The target is small ribosomal subunit protein bS16 from Wigglesworthia glossinidia brevipalpis: MVIIRLSRKGSKNKPFYQIVASDNRKPRDGKFIEKLGFFNPISIEKSKKIFIKTDRINLWMSKGAKLSDRVKNLLHKYKK

The starting design is a 67-residue minibinder: SLLEEARNILEEVREAARKRDKKKLRELEDKFWKHNRRVLRSDISPEIRQEIYNIGVEIGEEIYGVL

Computed backbone of the complex, before any changes:
Amino acid sequence: MVIIRLSRKGSKNKPFYQIVASDNRKPRDGKFIEKLGFFNPISIEKSKKIFIKTDRINLWMSKGAKLSDRVKNLLHKYKK
Amino acid sequence: SLLEEARNILEEVREAARKRDKKKLRELEDKFWKHNRRVLRSDISPEIRQEIYNIGVEIGEEIYGVL
Repeated sequence: MVIIRLSRKGSKNKPFYQIVASDNRKPRDGKFIEKLGFFNPISIEKSKKIFIKTDRINLWMSKGAKLSDRVKNLLHKYKK
Repeated sequence: SLLEEARNILEEVREAARKRDKKKLRELEDKFWKHNRRVLRSDISPEIRQEIYNIGVEIGEEIYGVL
């Protein structure tokens, strides 16, 4: 099953996340299928916090992919 | 074109990130987000929009990997 989730890329005091499609049945050690965007939680401006390949996310969900709880919350808060 | 602009921004970001030039990266960050707003309001083809978005993911990773 494919899950759209956050993957942490930042250093200890500089959180930064990729948004990725990954296969839940495989080891999680950095492997993913596709980069779908990024989330920068420390950005001062809301408009600069999240960047998303919207069409690719919609396509994955149409194929049965699920959003992690964190991605769900981000899309609700920042995309609309 | 919007696609050529995205490619140019990525090139500049890669060079600035290699040099860890934070001042230049902050300037390129503003340029990137201004460009993104223009893309969101454009009527370009879905294929070109997707290509620009692929470039945009790389731009953001390079910028925020340093900043």

The site lies mostly on the target's strands, with adjoining loops and a little of one helix. It combines aromatic side chains, Phe16, Phe38 and Phe51, with basic ones such as Lys35, Lys48, Lys53 and Arg56, and the binder meets it with helices 2 and 3. All structures and binding effects here are computed, and none has been tested at the bench. Each candidate makes one replacement in the running best, initially the starting design.

The first candidate is W33F in helix 2, where the binder's Trp33 rests against target Phe38, Lys48 and Phe51. What happens to predicted binding is that it goes down. Phe33 keeps target Phe38 and Lys48 and picks up Ser47, but loses Phe51. The smaller ring probably cannot span both phenylalanines as the indole does, and Trp33 stays.

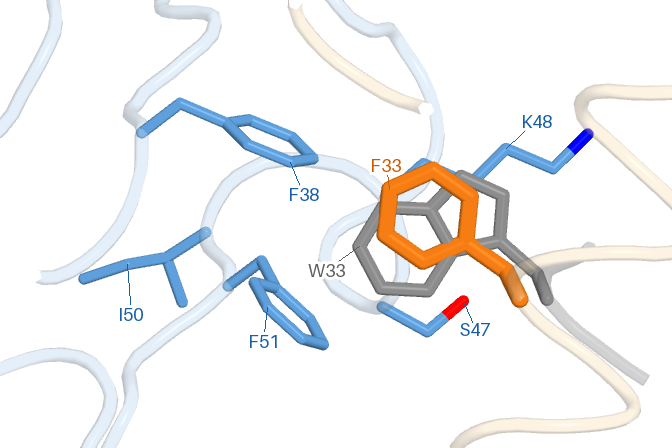
W33F beside target Phe38, Lys48 and Phe51, with the old side chain gray, the new one orange and target residues blue. Each close-up shows one of several predicted models, with close polar atoms joined by dashes; the discussion ignores those that don't recur across predictions.

In helix 3, E61H replaces a glutamate that hydrogen-bonds to target Gln18 and lies against Lys35, forming a salt bridge with it. The computed change in binding is a decrease. His61 only grazes target Phe16 and Gln18. The binder's Glu58 takes up a salt bridge to target Lys35, but apparently cannot make up for a residue that served two partners at once.

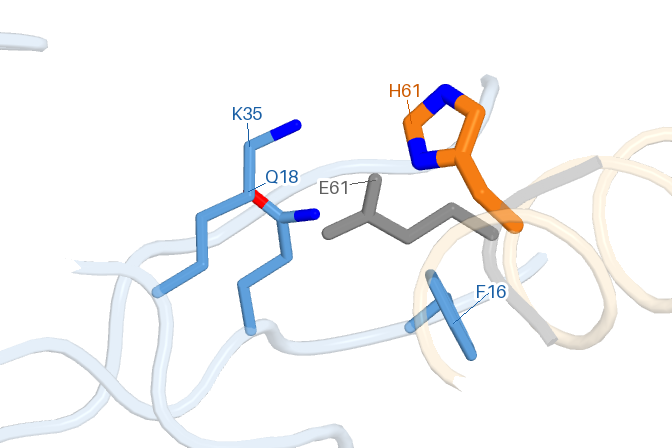
E61H with target Phe16, Gln18 and Lys35.

Q50W changes the binder's Gln50, also in helix 3, which leans on target Arg56. The prediction flags it as probably looser than the running best. Trp50 lies against the same arginine, while binder Val57 loses its contact with target Lys53. The large ring may disturb the neighboring packing without finding a new partner of its own.

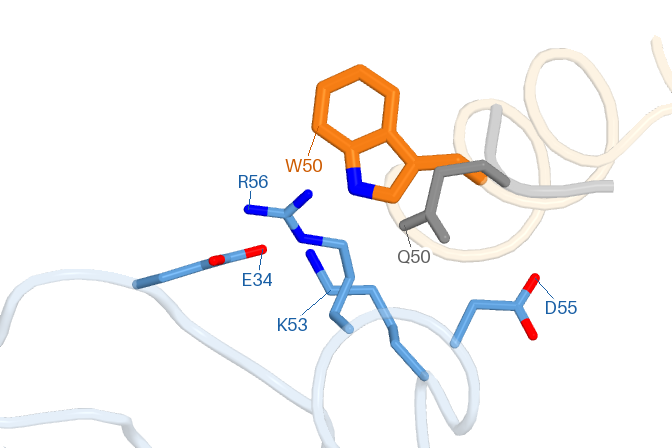
Q50W with target Glu34, Lys53, Asp55 and Arg56.

G56L adds a side chain at Gly56 of helix 3, which only brushes target Phe38 and Phe51. Predicted binding drops sharply. The variant cannot be placed reliably on the target, so there are no new contacts to read. One possibility is that glycine lets the helix sit close to these rings, leaving no room for leucine.

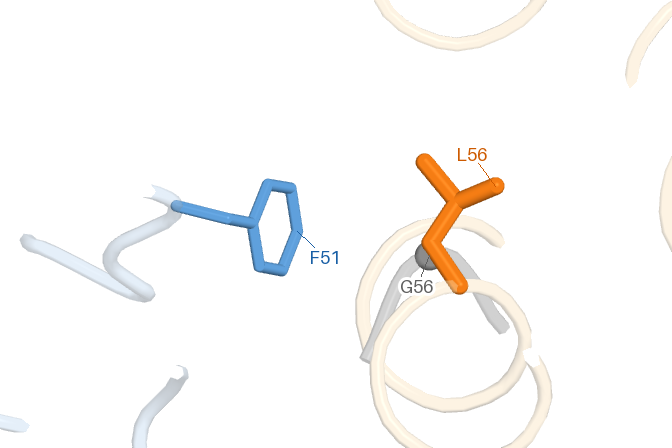
G56L beside target Phe51.

W33Y puts a tyrosine in place of the tryptophan that touches target Phe38, Lys48 and Phe51. The modeled change in binding is a large decrease. Tyr33 retains target Phe38 and Lys48 and hydrogen-bonds to the Lys48 backbone, yet like phenylalanine it misses Phe51. That shared loss probably hurts both variants, though the contacts do not explain why tyrosine costs so much.

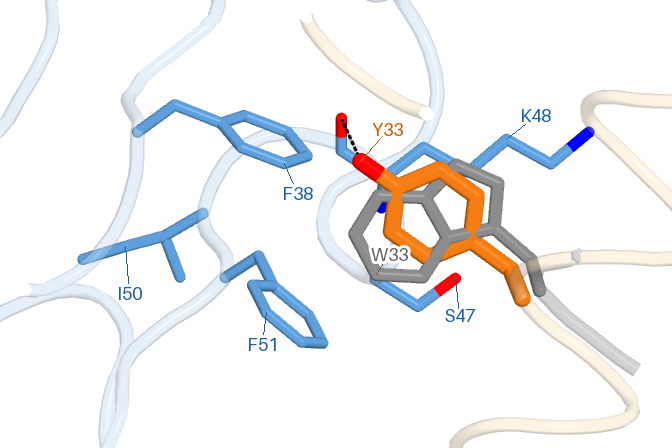
W33Y with target Phe38, Ser47, Lys48 and Phe51.

Next is G60F, at a helix 3 glycine in glancing contact with target Phe16 and Phe38. It is flagged in the modeling as probably far looser than the running best. No dependable arrangement of the complex emerges. Binder Gly60 sits one turn from Gly56 on the same face, so I suspect that bulk at either position holds the helix off the target.

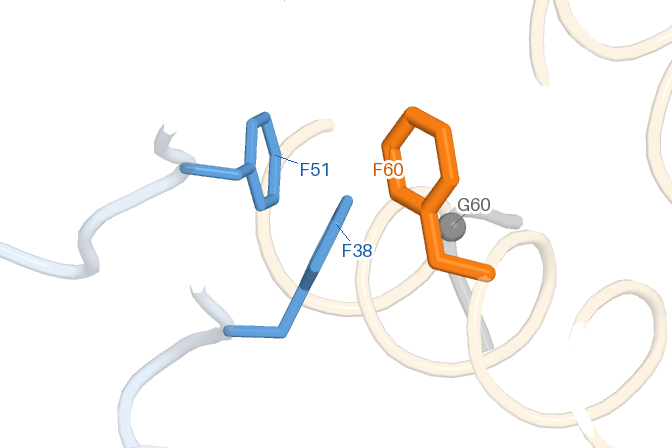
G60F with target Phe38 and Phe51.

Y64L replaces Tyr64, late in helix 3, whose ring lies against target Phe16, Phe38 and Asn40. What happens to computed binding is that it falls steeply. The binder's position becomes uncertain, leaving the leucine's contacts unknown. Leucine is hydrophobic too, but presumably lacks the reach and flat face that suit tyrosine to these two aromatic rings.

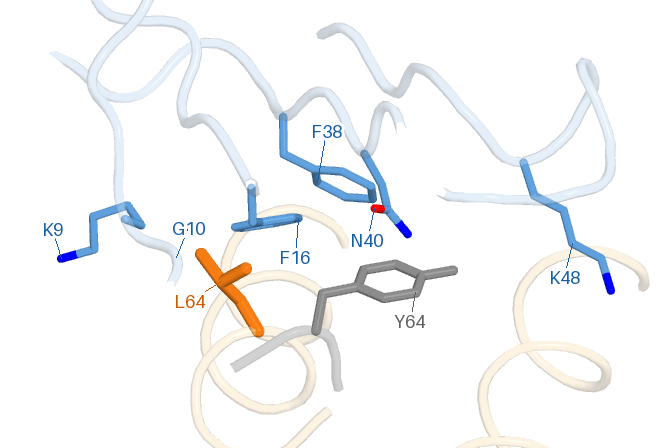
Y64L laid onto the earlier design's pose, with target Phe16, Phe38 and Asn40.

Y53E puts an acid at the binder's Tyr53, a helix 3 residue packed against target Phe51 and Lys53. The predicted change in binding is an increase, and this candidate becomes the running best. Glu53 touches the same two residues, so the contacts alone do not explain the gain. A negative charge may suit this lysine-rich surface, although no salt bridge from Glu53 appears.

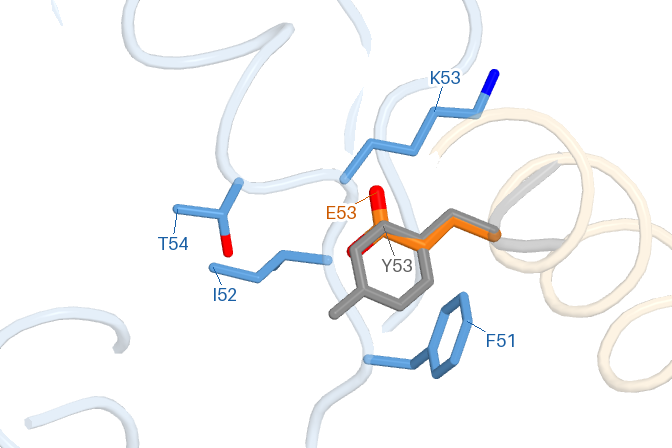
Y53E with target Phe51, Ile52, Lys53 and Thr54.

L67W alters the binder's terminal loop residue, Leu67, which has a backbone hydrogen bond with target Lys14. The calculation marks it as probably looser than the running best. Trp67 loses that bond and merely skims target Ser11, while binder Trp33 gains a contact with target Ser47. The added indole seems to find little to settle against.

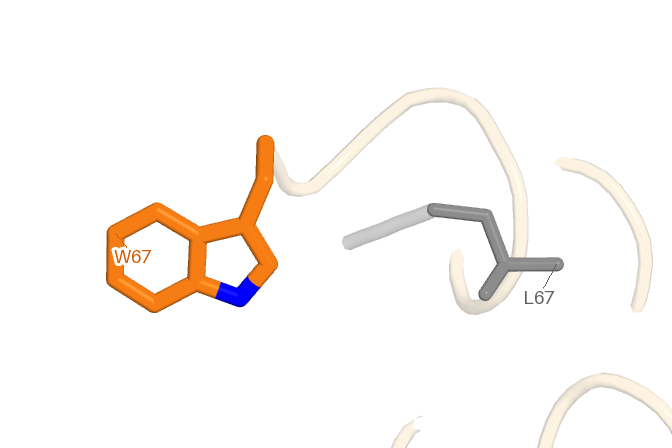
L67W with the old binder laid onto the new pose and no target residue near enough to draw.

W33F comes up again, now alongside binder Glu53, with Trp33 still contacting target Phe38, Lys48 and Phe51. Modeled binding goes down. Phe33 holds the first two and again lets go of Phe51, which supports the idea that the indole's reach matters. Binder Asp30 also ends up near target Glu45, a pairing of like charges that may add to the cost.

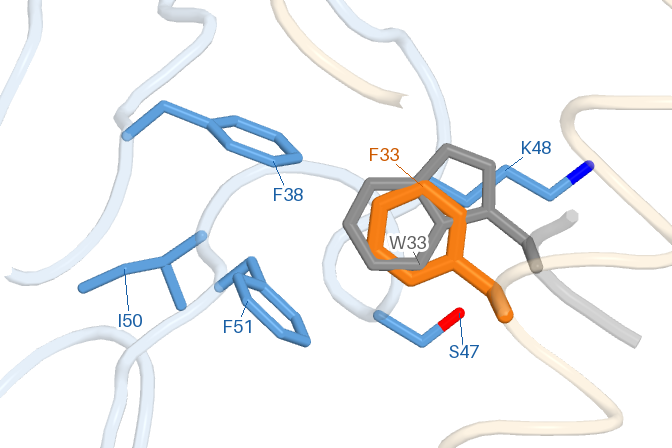
W33F with target Phe38, Lys48, Ile50 and Phe51.

V57Y enlarges Val57 of helix 3, which sits against target Lys35, Phe51 and Lys53. The expected change in binding is a decrease. Tyr57 hydrogen-bonds to target Gln18 and touches Lys35, Gly37, Phe38 and Lys53, and binder Glu53 gains a hydrogen bond to target Thr54. The contact with target Phe51 is gone, however, and that loss may outweigh the additions, since hydrogen bonds must also pay for displacing water.

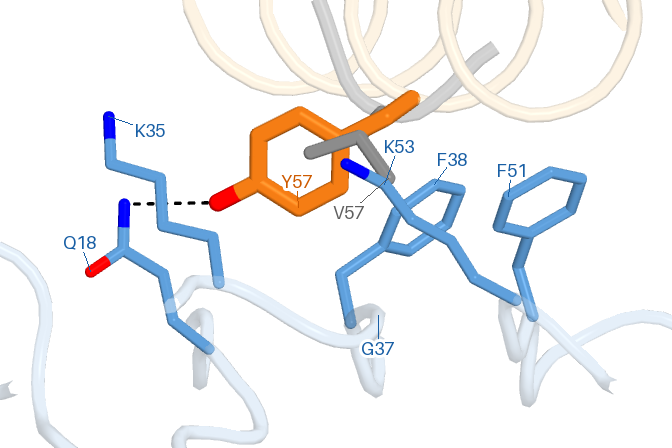
V57Y with target Gln18, Lys35, Phe38, Phe51 and Lys53.

V57I adds a single carbon to that same valine, the neighbor of target Lys35, Phe51 and Lys53. The prediction flags it as probably tighter than the running best, and it is carried forward with Y53E. Ile57 preserves the valine's partners and extends to target Leu36 and Gly37. It likely fills spare room along the strand while keeping a branched, nonpolar shape.

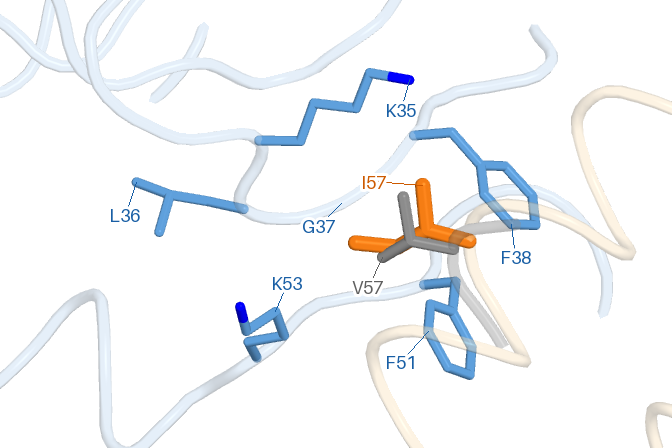
V57I with target Lys35, Leu36, Gly37, Phe51 and Lys53.

Y64D swaps in aspartate for the tyrosine resting on target Phe16, Phe38 and Asn40. What happens to predicted binding is that it goes down a long way. As with leucine, there is no trustworthy placement of the binder. A short carboxylate is probably a poor cover for two phenyl rings, however basic the surrounding surface is.

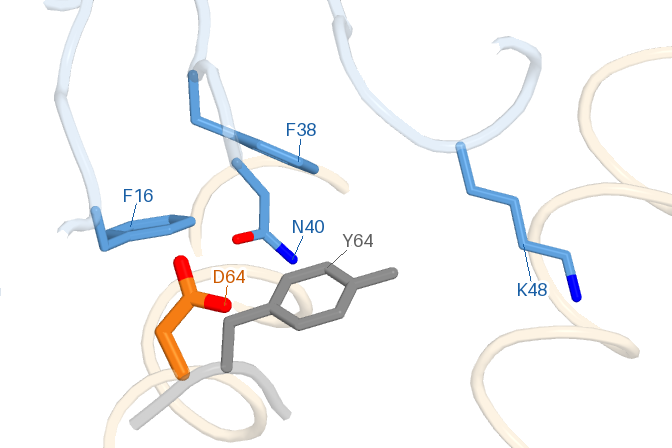
Y64D laid onto the earlier design's pose, with target Phe16, Phe38, Asn40 and Lys48.

I57S introduces a small polar side chain where binder Ile57 meets target Lys35, Leu36, Gly37, Phe51 and Lys53. The computed change in binding is a large decrease. Ser57 reaches only Phe51, and a new hydrogen bond from binder Glu53 to the backbone of target Thr54 does not rescue it. Touching that phenylalanine is apparently insufficient unless the space beside it is filled too.

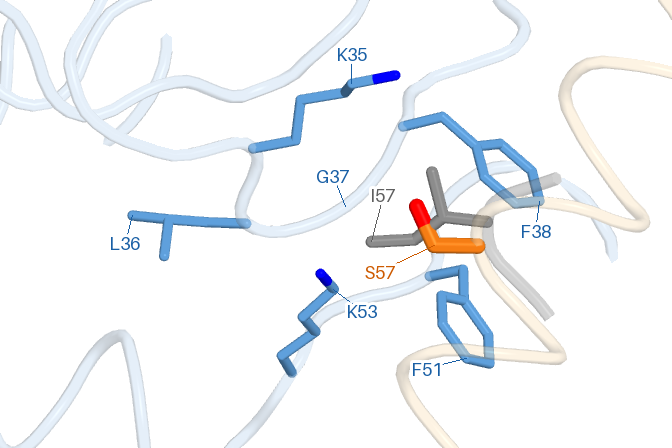
I57S with target Lys35, Leu36, Gly37, Phe51 and Lys53.

Q50N shortens the binder's Gln50, which in the running best makes only faint contact with target Glu34, Lys53 and Arg56. The modeling marks it as probably tighter, and it joins Y53E and V57I in the running best. Asn50 hydrogen-bonds to target Lys53. The shorter side chain plausibly positions its amide better, with less flexibility to give up on binding.

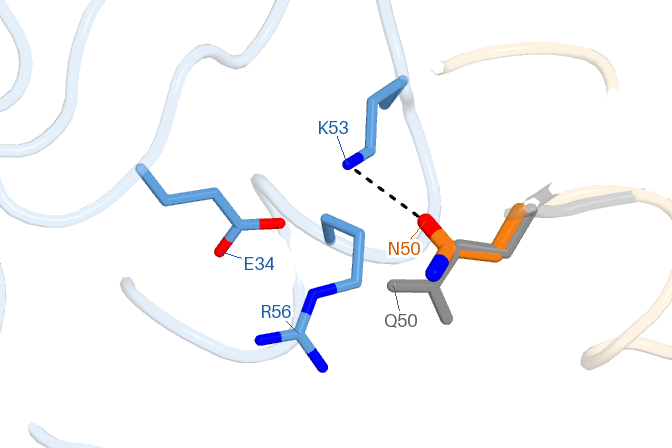
Q50N with target Glu34, Lys53 and Arg56.

N50Y places a ring at the asparagine that now hydrogen-bonds to target Lys53. Predicted binding goes down. Tyr50 gives up the bond and lies against target Arg56, as tryptophan did. With either aromatic residue, contact with the arginine seems to be worth less than having a compact amide at this position.

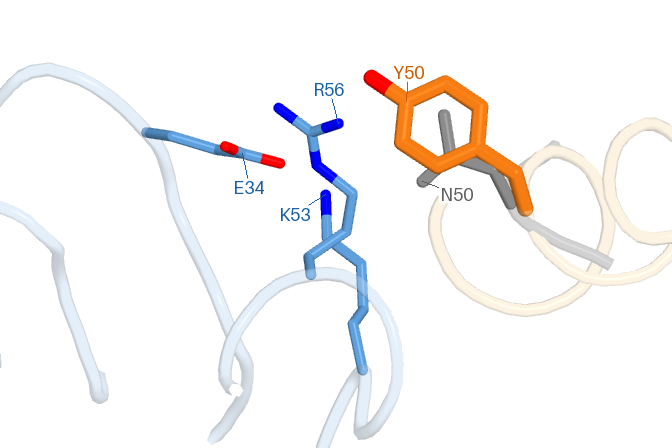
N50Y with target Glu34, Lys53 and Arg56.

I57R brings arginine to the spot where binder Ile57 contacts target Lys35, Leu36, Gly37, Phe51 and Lys53. It is flagged by the prediction as probably much looser than the running best. The complex is too uncertain to show contacts, but a long, positive side chain would likely fit badly here and be repelled by the two lysines.

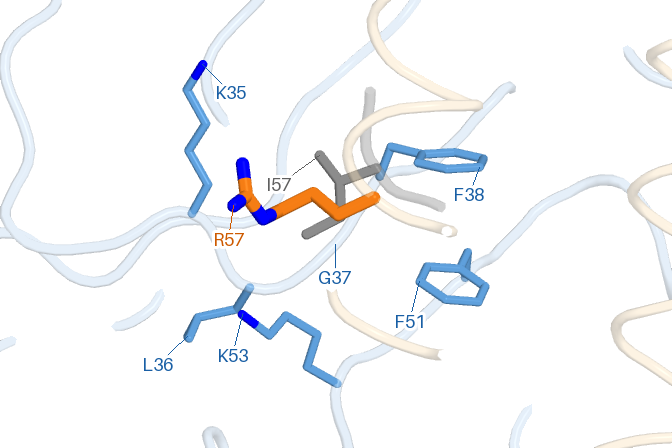
I57R with target Lys35, Gly37, Phe51 and Lys53.

The best design overall carries Y53E, V57I and Q50N, has a confidently modeled interface, and is predicted to bind far better than the start: SLLEEARNILEEVREAARKRDKKKLRELEDKFWKHNRRVLRSDISPEIRNEIENIGIEIGEEIYGVL

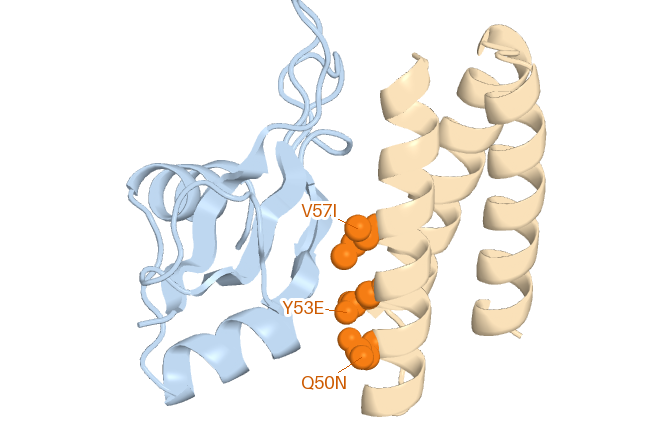
The whole final complex, with the target pale blue, the binder pale orange and side chains that differ from the start as orange spheres.

What the predictions favor against this target is close coverage of its phenylalanines. On the binder, that means tryptophan at 33 to span target Phe38 and Phe51, tyrosine at 64 over target Phe16 and Phe38, and a medium, branched hydrophobe at 57, where isoleucine does best of those tried. Around that core they favor polar partners for the lysines: binder Glu61 for target Lys35 and Gln18, and binder Asn50 and Glu53 beside target Lys53. The binder's Phe32 and Asn36 also touch target Phe51, its Asp30 pairs with target Lys48, and its Asn54 hydrogen-bonds to target Lys53, though no candidate tests these positions.

The predictions disfavor bulky replacements for binder Gly56 and Gly60, smaller rings at 33, loss of the ring at 64, histidine at 61, aromatics at 50 and tryptophan at 67. At 57, they argue against a side chain that is small and polar, aromatic or positively charged. Extra hydrogen bonds do not appear to repay the loss of packing in the core of this interface.